Cold shock-like protein CspA poses a two-part chemical problem: a lysine-rich loop lies beside a sheet of exposed aromatic rings, and a binder must accommodate both charge and grease. The binder here is an antibody Fv, numbered sequentially along each chain. All structures and binding outcomes are computed predictions, not measurements.

Target: MNGTVKWFNKKKGYGFIEPEDGGKDVFVHITAVEKSGLGILNEGQKITFSTETKDGKTSACDLKPI

Starting design: VH: QVQLQESGPGLVKPSETLSLTCTVSGGSVTGFDVSWGWIRQPPGKGLEWIGSINSARRAFYNPSLKSRVTISVDTSKNQFSLKMNSMTAADTAVYYCAREDFDPYQYRSGTDTGRLLYWGQGTLVTVSS VL: QSALTQPPSVSGAPGQRVAISCTGSSANIRSGNYVHWYQQLPRTAPKLLIYGNNKRASGVPDRFSGSQSGTSASLVITGLQPEDEADYFCQSDSDNEEYDVFGTGTKVTVL

Backbone model:
Amino acid sequence: MNGTVKWFNKKKGYGFIEPEDGGKDVFVHITAVEKSGLGILNEGQKITFSTETKDGKTSACDLKPI
Amino acid sequence: QVQLQESGPGLVKPSETLSLTCTVSGGSVTGFDVSWGWIRQPPGKGLEWIGSINSARRAFYNPSLKSRVTISVDTSKNQFSLKMNSMTAADTAVYYCAREDFDPYQYRSGTDTGRLLYWGQGTLVTVSS
Amino acid sequence: QSALTQPPSVSGAPGQRVAISCTGSSANIRSGNYVHWYQQLPRTAPKLLIYGNNKRASGVPDRFSGSQSGTSASLVITGLQPEDEADYFCQSDSDNEEYDVFGTGTKVTVL
Repeated sequence: MNGTVKWFNKKKGYGFIEPEDGGKDVFVHITAVEKSGLGILNEGQKITFSTETKDGKTSACDLKPI
Repeated sequence: QVQLQESGPGLVKPSETLSLTCTVSGGSVTGFDVSWGWIRQPPGKGLEWIGSINSARRAFYNPSLKSRVTISVDTSKNQFSLKMNSMTAADTAVYYCAREDFDPYQYRSGTDTGRLLYWGQGTLVTVSS
Repeated sequence: QSALTQPPSVSGAPGQRVAISCTGSSANIRSGNYVHWYQQLPRTAPKLLIYGNNKRASGVPDRFSGSQSGTSASLVITGLQPEDEADYFCQSDSDNEEYDVFGTGTKVTVL
């Protein structure tokens, strides 16, 4: 999926990605950012990502800059 | 029903290091949607944020204090801690530990509603010869 | 200094309305940044009152409300009660989102 980082608060360790297709904003946690080899995300950054669902809670994973 | 309790010395000599511990009960220090913070309040004055540590164990500090502050987590004891070097009389304050909470799935808008929901009782630290 | 500016004190009689302003000295309060409010009763820890500009924490009476517009936020207490006599602090993120900023604090006095 393609999207744009809506906001990411590095102090708190989370943020949201706005999908290009206009769907619901997707939660992203700092651990997924680090597992993708990125240090942080910045507001307005273009990114590709997948989603994973655990216990009914969907979050972003496999993040790659565009 | 998360509860936080500060512990440590009430009296510190000038130039020495303050060490405080916050014990977490009714919840885990390792939650991924929380951050752990320290805030202080000099007697009769306002609140000053000292710093926090997120679930990836990255610490962030008040720029005015950054050179002498360290915040860390001990998962085996379910605690997080504050060290502050080179204490002076100006550091006399009540010190609070707190947990910042955020539930990304309760609200639709993808908005930042992270807030300091749980606070310890506070512990007075006096810096005096 | 990155403190949020609040009036040092406000007062009102029981049953009246008081408002507390919280003004950023830079872009601390704006679209995309959220303001939280804490009540501190004498000799107690702060307690979360309002979060996300306008959401009441659990157990907070409806007479407390919050709002944000431009570079300013406001806490309003209607139907003022004697137990509302306390210090009130606003809080938001810094512009670079690397530290938290508290307001200077407002003492509410019930006459």

Initially, the target loop bearing Lys10, Lys11 and Lys12 meets CDR-L3, CDR-H2 and CDR-H3. CDR-H3 also covers the target's aromatic Trp7, Tyr14, Phe16 and Phe27.

## Variant 1: CDR-H3 periphery

Heavy-chain Gln106→Asp + Thr111→Glu replaces a glutamine without lasting contacts and a threonine that grazes target Trp7 and Phe16. Checked in silico, the pair looks like an upgrade and is carried forward. Asp106 stays free and Glu111 only brushes Trp7, while heavy-chain Asp112 gains a hydrogen bond to target Asn9 and heavy-chain Phe102 leaves target Phe27. The new residues' own contacts do not explain the gain.

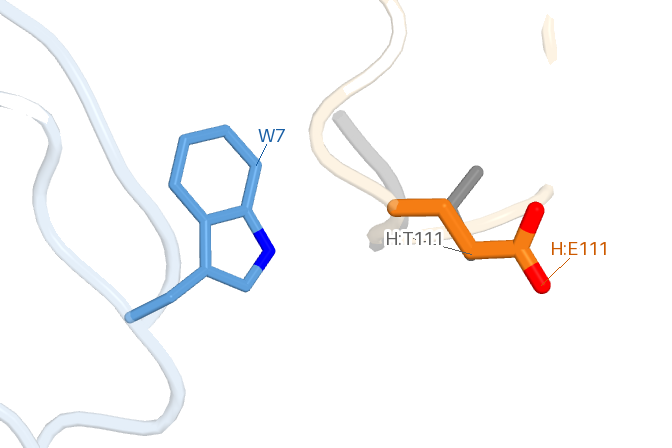
Heavy-chain Thr111→Glu near target Trp7, with the old side chain gray, the new orange and target residues blue. Here and below, any dashes link polar atoms that lie close in one sampled model; the text goes by what most predictions agree on, which may be fewer bonds.

## Variant 2: Isoleucine in CDR-L3

Light-chain Asp93→Ile replaces a carboxylate that hydrogen-bonds to target Asn9 and forms salt bridges with Lys11 and Lys12. Carrying it, the binder is predicted to bind far worse than the best design so far. No reliable pose emerges. Isoleucine can neither pair with a charge nor offer a side-chain hydrogen bond, which probably explains the loss.

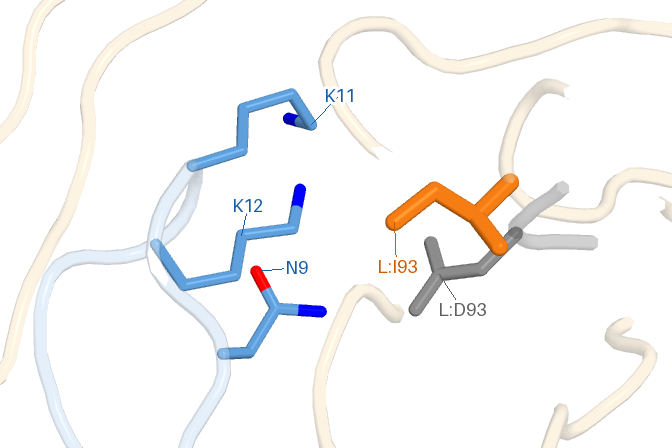
Light-chain Asp93→Ile with target Asn9, Lys11 and Lys12.

## Variant 3: Around target Lys10

Heavy-chain Phe60→Asp + light-chain Glu98→Lys alters a ring lying against target Lys10 and Lys11 and an acid paired with Lys10. If you make both changes, predicted binding drops sharply. The complex cannot be placed with confidence. Lost packing and repulsion between lysines are both plausible causes, but cannot be separated.

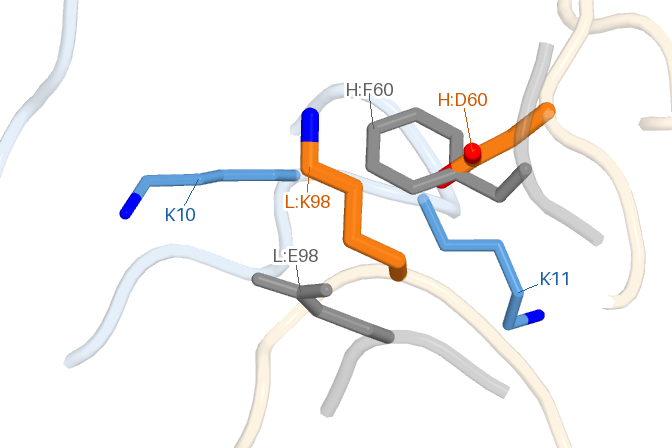
Heavy-chain Phe60→Asp + light-chain Glu98→Lys with target Lys10 and Lys11.

## Variant 4: Hydrophobic side chains

Heavy-chain Ser35→Trp + Glu111→Met comes with light-chain Glu98→Tyr. Ser35 skims target Lys11 and Lys12, Glu111 skims Trp7, and Glu98 pairs with Lys10. In this variant, the modelled association is much weaker than in the best design so far. No dependable pose is found, so crowding by tryptophan and the missing salt bridge remain conjectures.

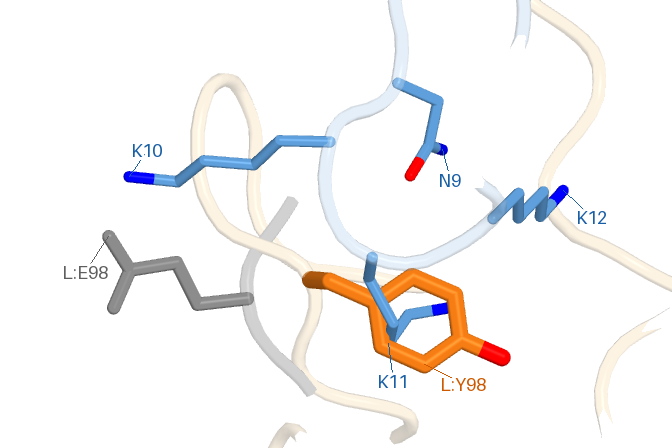
Light-chain Glu98→Tyr, overlaid on the earlier pose, with target Asn9 and Lys10 through Lys12.

## Variant 5: Charges in CDR-H1 and CDR-H3

In heavy-chain Phe32→Arg + Asp33→Glu + Arg108→Glu, the old phenylalanine rests on target His29 and Thr31, its backbone hydrogen-bonded to His29. Asp33 grazes target Tyr14, and Arg108 has no stable partner. Predicted affinity improves over the best design so far, and all three changes are kept.

Arg32 preserves both His29 interactions, Glu33 brushes target Tyr14 and Phe27, and Glu108 remains free. Removing a positive charge from CDR-H3 may suit this lysine-rich surface, but no clear new contact accounts for the gain.

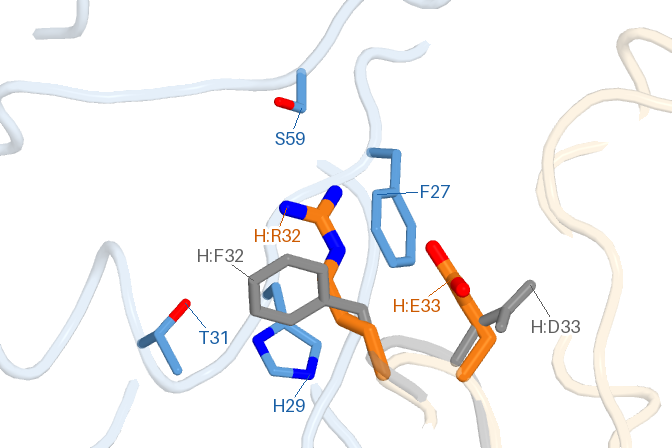
Heavy-chain Phe32→Arg + Asp33→Glu with target Phe27, His29, Thr31 and Ser59.

## Variant 6: Acid to amide

Heavy-chain Glu100→Gln neutralizes a CDR-H3 residue that lies against target Lys12, pairs with its charge and hydrogen-bonds to Tyr14. In silico, this looks like a large downgrade. Gln100 merely grazes target Lys11, heavy-chain Phe102 leaves target Trp7 and Phe16, and heavy-chain Tyr105 loses its hydrogen bond to the target Thr58 backbone. Since glutamine nearly matches glutamate in shape, the charge probably helps seat the loop.

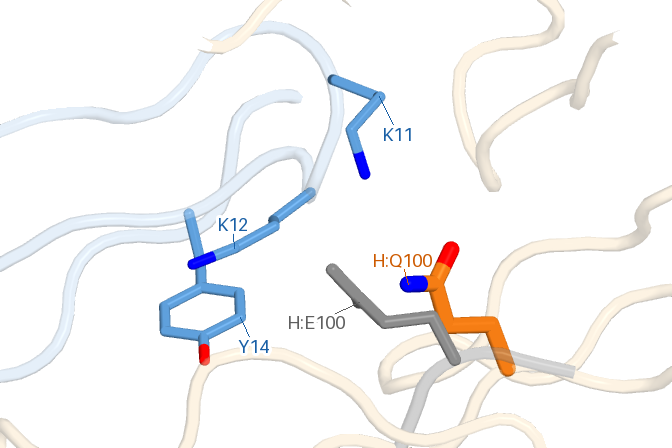
Heavy-chain Glu100→Gln with target Lys11, Lys12 and Tyr14.

## Variant 7: A ring beside the aromatic face

Heavy-chain Asp112→Trp replaces a CDR-H3 residue that rests on target Trp7, hydrogen-bonds to Asn9 and bridges to Lys12. With it, the binder is expected to bind far worse than the best design so far. Trp112 does lie against target Trp7, Tyr14 and Phe16, but both aspartate links vanish and heavy-chain Phe102 loses Trp7 and Phe16. The ring apparently sacrifices polar contacts to compete for surface already covered.

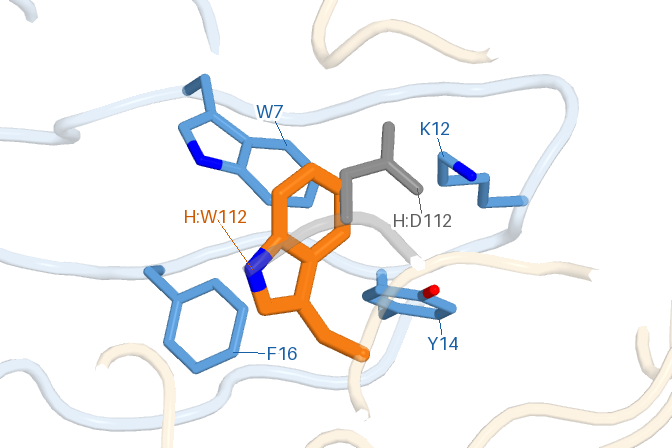
Heavy-chain Asp112→Trp with target Trp7, Lys12, Tyr14 and Phe16, the old binder overlaid on the new pose.

## Variant 8: Around target Lys12

Heavy-chain Asp112→Glu + Gly114→Ser lengthens that same aspartate and adds a side chain to a glycine whose backbone hydrogen-bonds to target Lys12. Make these changes, and computed binding goes down. Glu112 keeps the salt bridge but loses target Asn9, while Ser114 contacts target Lys12 and Tyr14. Heavy-chain Glu100 releases Tyr14, and heavy-chain Phe102 again loses packing. Extra bulk may shift the loop, though neither change is isolated.

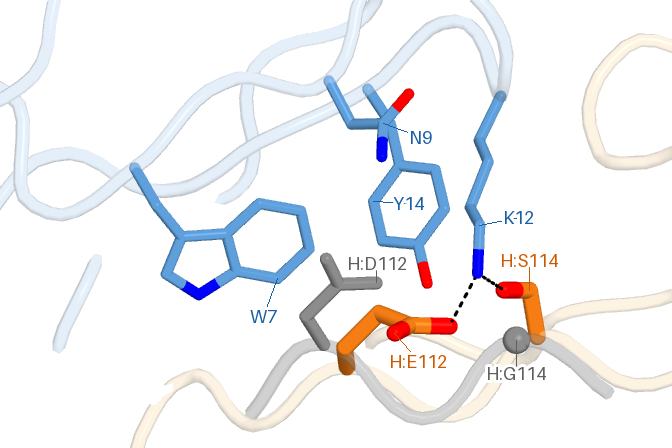
Heavy-chain Asp112→Glu + Gly114→Ser with target Trp7, Asn9, Lys12 and Tyr14.

## Variant 9: CDR-H2

Heavy-chain Asn54→Phe + Ser55→Gly + Arg58→Asp replaces residues that hydrogen-bond, respectively, to the target's Lys10 backbone, His29 and Gly39 backbone. Arg58 also pairs with target Glu34. Here the predicted association is far weaker than in the best design so far.

Phe54 finds packing on target Lys12, Gly13, His29 and Ile30, but Gly55 loses contact and Asp58 faces the like-charged Glu34. Lost hydrogen bonds and repulsion likely outweigh the gains, even though heavy-chain Arg57 takes over the salt bridge.

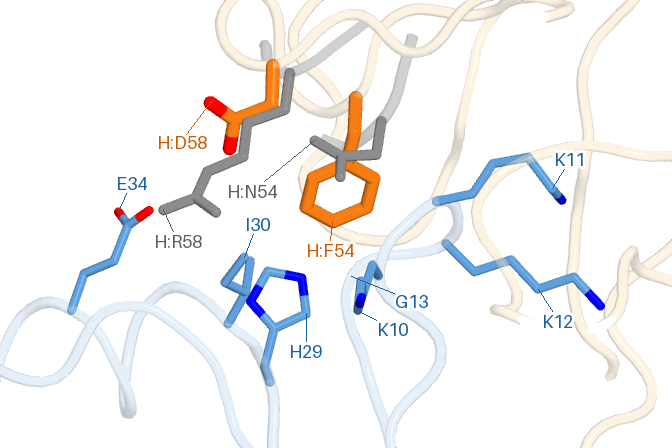
Heavy-chain Asn54→Phe + Arg58→Asp with target residues including Lys10, His29, Ile30 and Glu34.

## Variant 10: Three aspartates

Heavy-chain Asp112→Phe joins light-chain Asp93→Lys + Asp100→Leu. The first two aspartates engage target Asn9 and Lys12, and both light-chain residues pair with target Lys11. Predicted affinity is greatly diminished against the best design so far. No trustworthy pose results, plausibly because the target lysines lose three counter-charges and face a new positive one.

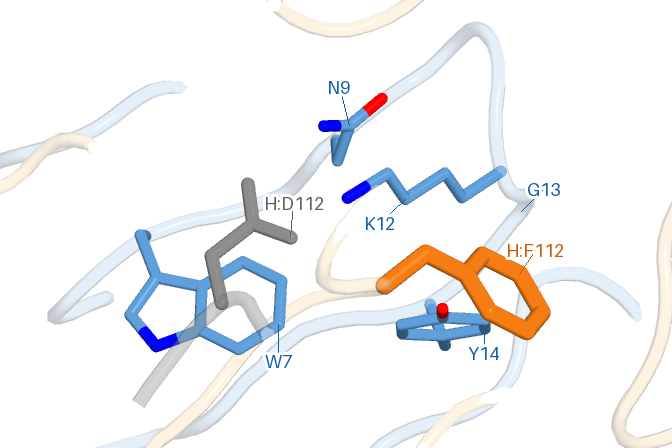
Heavy-chain Asp112→Phe, overlaid on the earlier pose, with target Trp7, Asn9, Lys12, Gly13 and Tyr14.

## Variant 11: Amide to hydroxyl

Heavy-chain Asn54→Ser shortens the side chain that hydrogen-bonds to the target Lys10 backbone. Checked computationally, it looks like a downgrade. Ser54 only skims target Lys11 and Lys12, while heavy-chain Glu100 gains a bridge to Lys11 and releases target Tyr14. Serine is polar too, but probably too short to reach the same backbone partner.

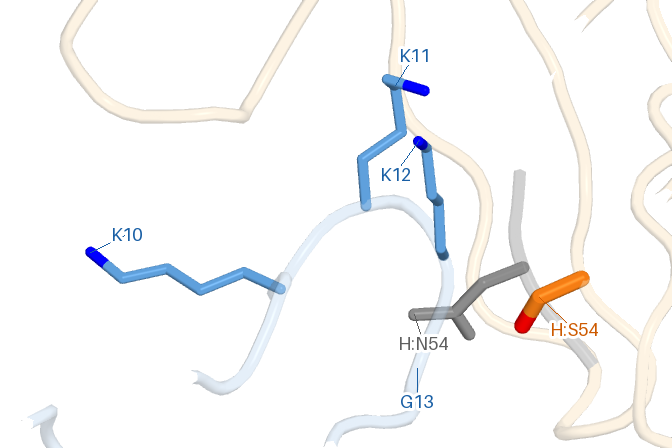
Heavy-chain Asn54→Ser with target Lys10, Lys11, Lys12 and Gly13.

## Variant 12: Both CDR3 loops

Heavy-chain Asp112→Glu + light-chain Asp100→Tyr changes salt-bridge partners of target Lys12 and Lys11, respectively. Carrying both, the binder is modelled to bind far worse than the best design so far. Its placement is uncertain. Glu112 allowed a defined pose in variant 8, so suspicion falls on losing the light-chain acid, although that change is never tested alone.

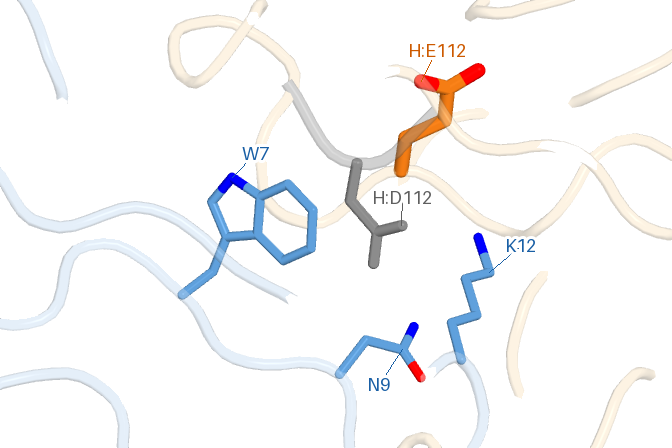
Heavy-chain Asp112→Glu, overlaid on the earlier pose, with target Trp7, Asn9 and Lys12.

## Variant 13: Leucine in CDR-H2

Heavy-chain Phe60→Leu replaces the ring lying against target Lys10 and Lys11. If you make this change, predicted binding falls. Leucine still touches both lysines, but heavy-chain Asn54 loses its hydrogen bond to the Lys10 backbone and light-chain Asp93 its bridge to Lys11. The broad ring may hold the lysines in position for their polar partners.

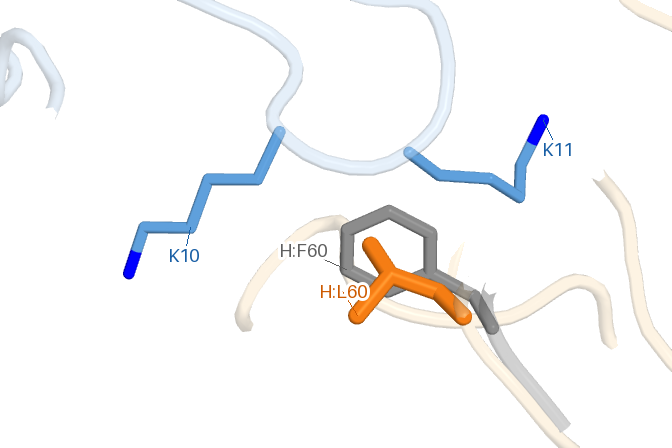
Heavy-chain Phe60→Leu with target Lys10 and Lys11.

## Variant 14: Methionine in CDR-H3

Heavy-chain Phe102→Met replaces the ring resting on target Trp7, Tyr14 and Phe16. In this variant, the predicted association is stronger than in the best design so far, and the change is kept. Met102 covers target Tyr14, Phe16 and Phe27. Heavy-chain Tyr107 also reaches Phe27, heavy-chain Glu33 pairs with target Lys57, and heavy-chain Glu100 moves its salt bridge from target Lys12 to Lys11, releasing Tyr14. A flexible hydrophobic side chain may let its neighbours settle more favorably.

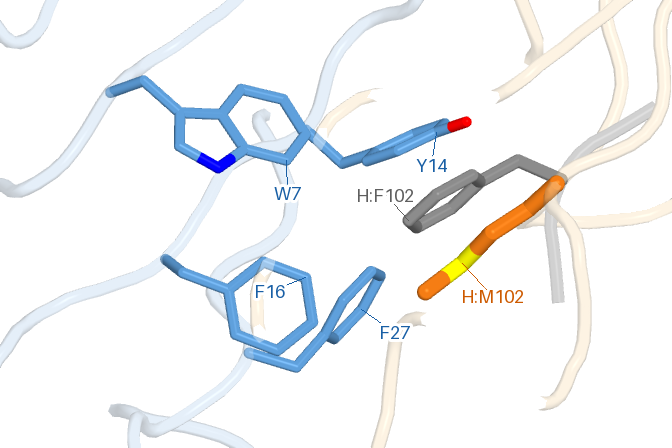
Heavy-chain Phe102→Met with target Trp7, Tyr14, Phe16 and Phe27.

## Variant 15: Arginine and serine in CDR-H3

Heavy-chain Tyr107→Arg + Gly114→Ser replaces a ring against target Phe27 and Lys57 and the glycine hydrogen-bonded to target Lys12. Predicted affinity is about the same, so the best design so far stands. Arg107 keeps the packing and hydrogen-bonds to the target Thr58 backbone, while Ser114 hydrogen-bonds to Lys12. Each seems to do roughly its predecessor's job, though opposing effects could cancel.

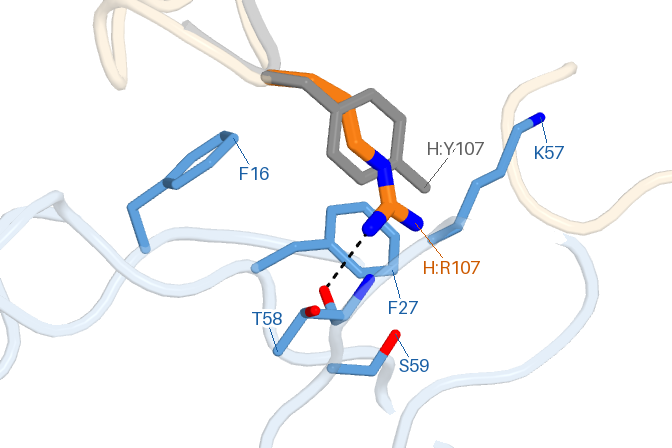
Heavy-chain Tyr107→Arg with target Phe16, Phe27, Lys57, Thr58 and Ser59.

## What the target wants

The overall best is variant 14, predicted to bind far better than the start. It carries heavy-chain Phe32→Arg + Asp33→Glu + Phe102→Met + Gln106→Asp + Arg108→Glu + Thr111→Glu.

Final design: VH: QVQLQESGPGLVKPSETLSLTCTVSGGSVTGREVSWGWIRQPPGKGLEWIGSINSARRAFYNPSLKSRVTISVDTSKNQFSLKMNSMTAADTAVYYCAREDMDPYDYESGEDTGRLLYWGQGTLVTVSS VL: QSALTQPPSVSGAPGQRVAISCTGSSANIRSGNYVHWYQQLPRTAPKLLIYGNNKRASGVPDRFSGSQSGTSASLVITGLQPEDEADYFCQSDSDNEEYDVFGTGTKVTVL

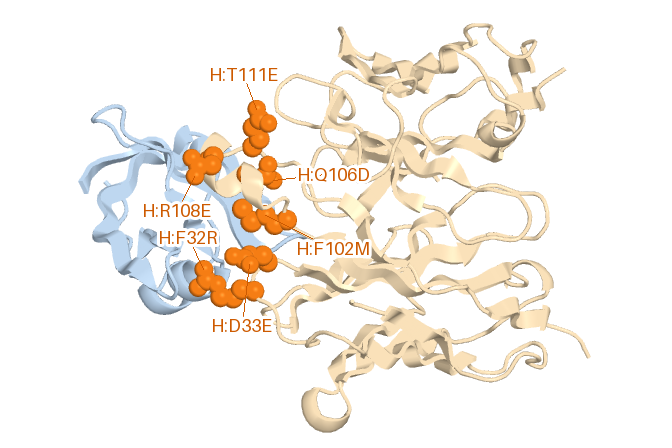
The final complex, with the target pale blue, the binder pale orange and changed side chains as orange spheres.

The predictions favor carboxylates around the target's lysine loop. The evidence is clearest for heavy-chain Glu100 and Asp112 and light-chain Asp93, while light-chain Glu98 and Asp100 are tested only in combinations. Heavy-chain Phe60 supplies a flat surface beside the lysines, and heavy-chain Asn54 an amide that reaches the target backbone.

On the aromatic face, they favor flexible methionine over phenylalanine at heavy-chain 102, with tyrosine or apparently arginine at 107. At the rim, the final model pairs heavy-chain Glu33, Glu108 and Arg58 with target Lys57, Lys24 and Glu34, respectively, though their individual worth is untested.

The predictions argue against neutralizing or reversing the central acids, shrinking heavy-chain Asn54 or Phe60, and trading polar contacts for bulky rings.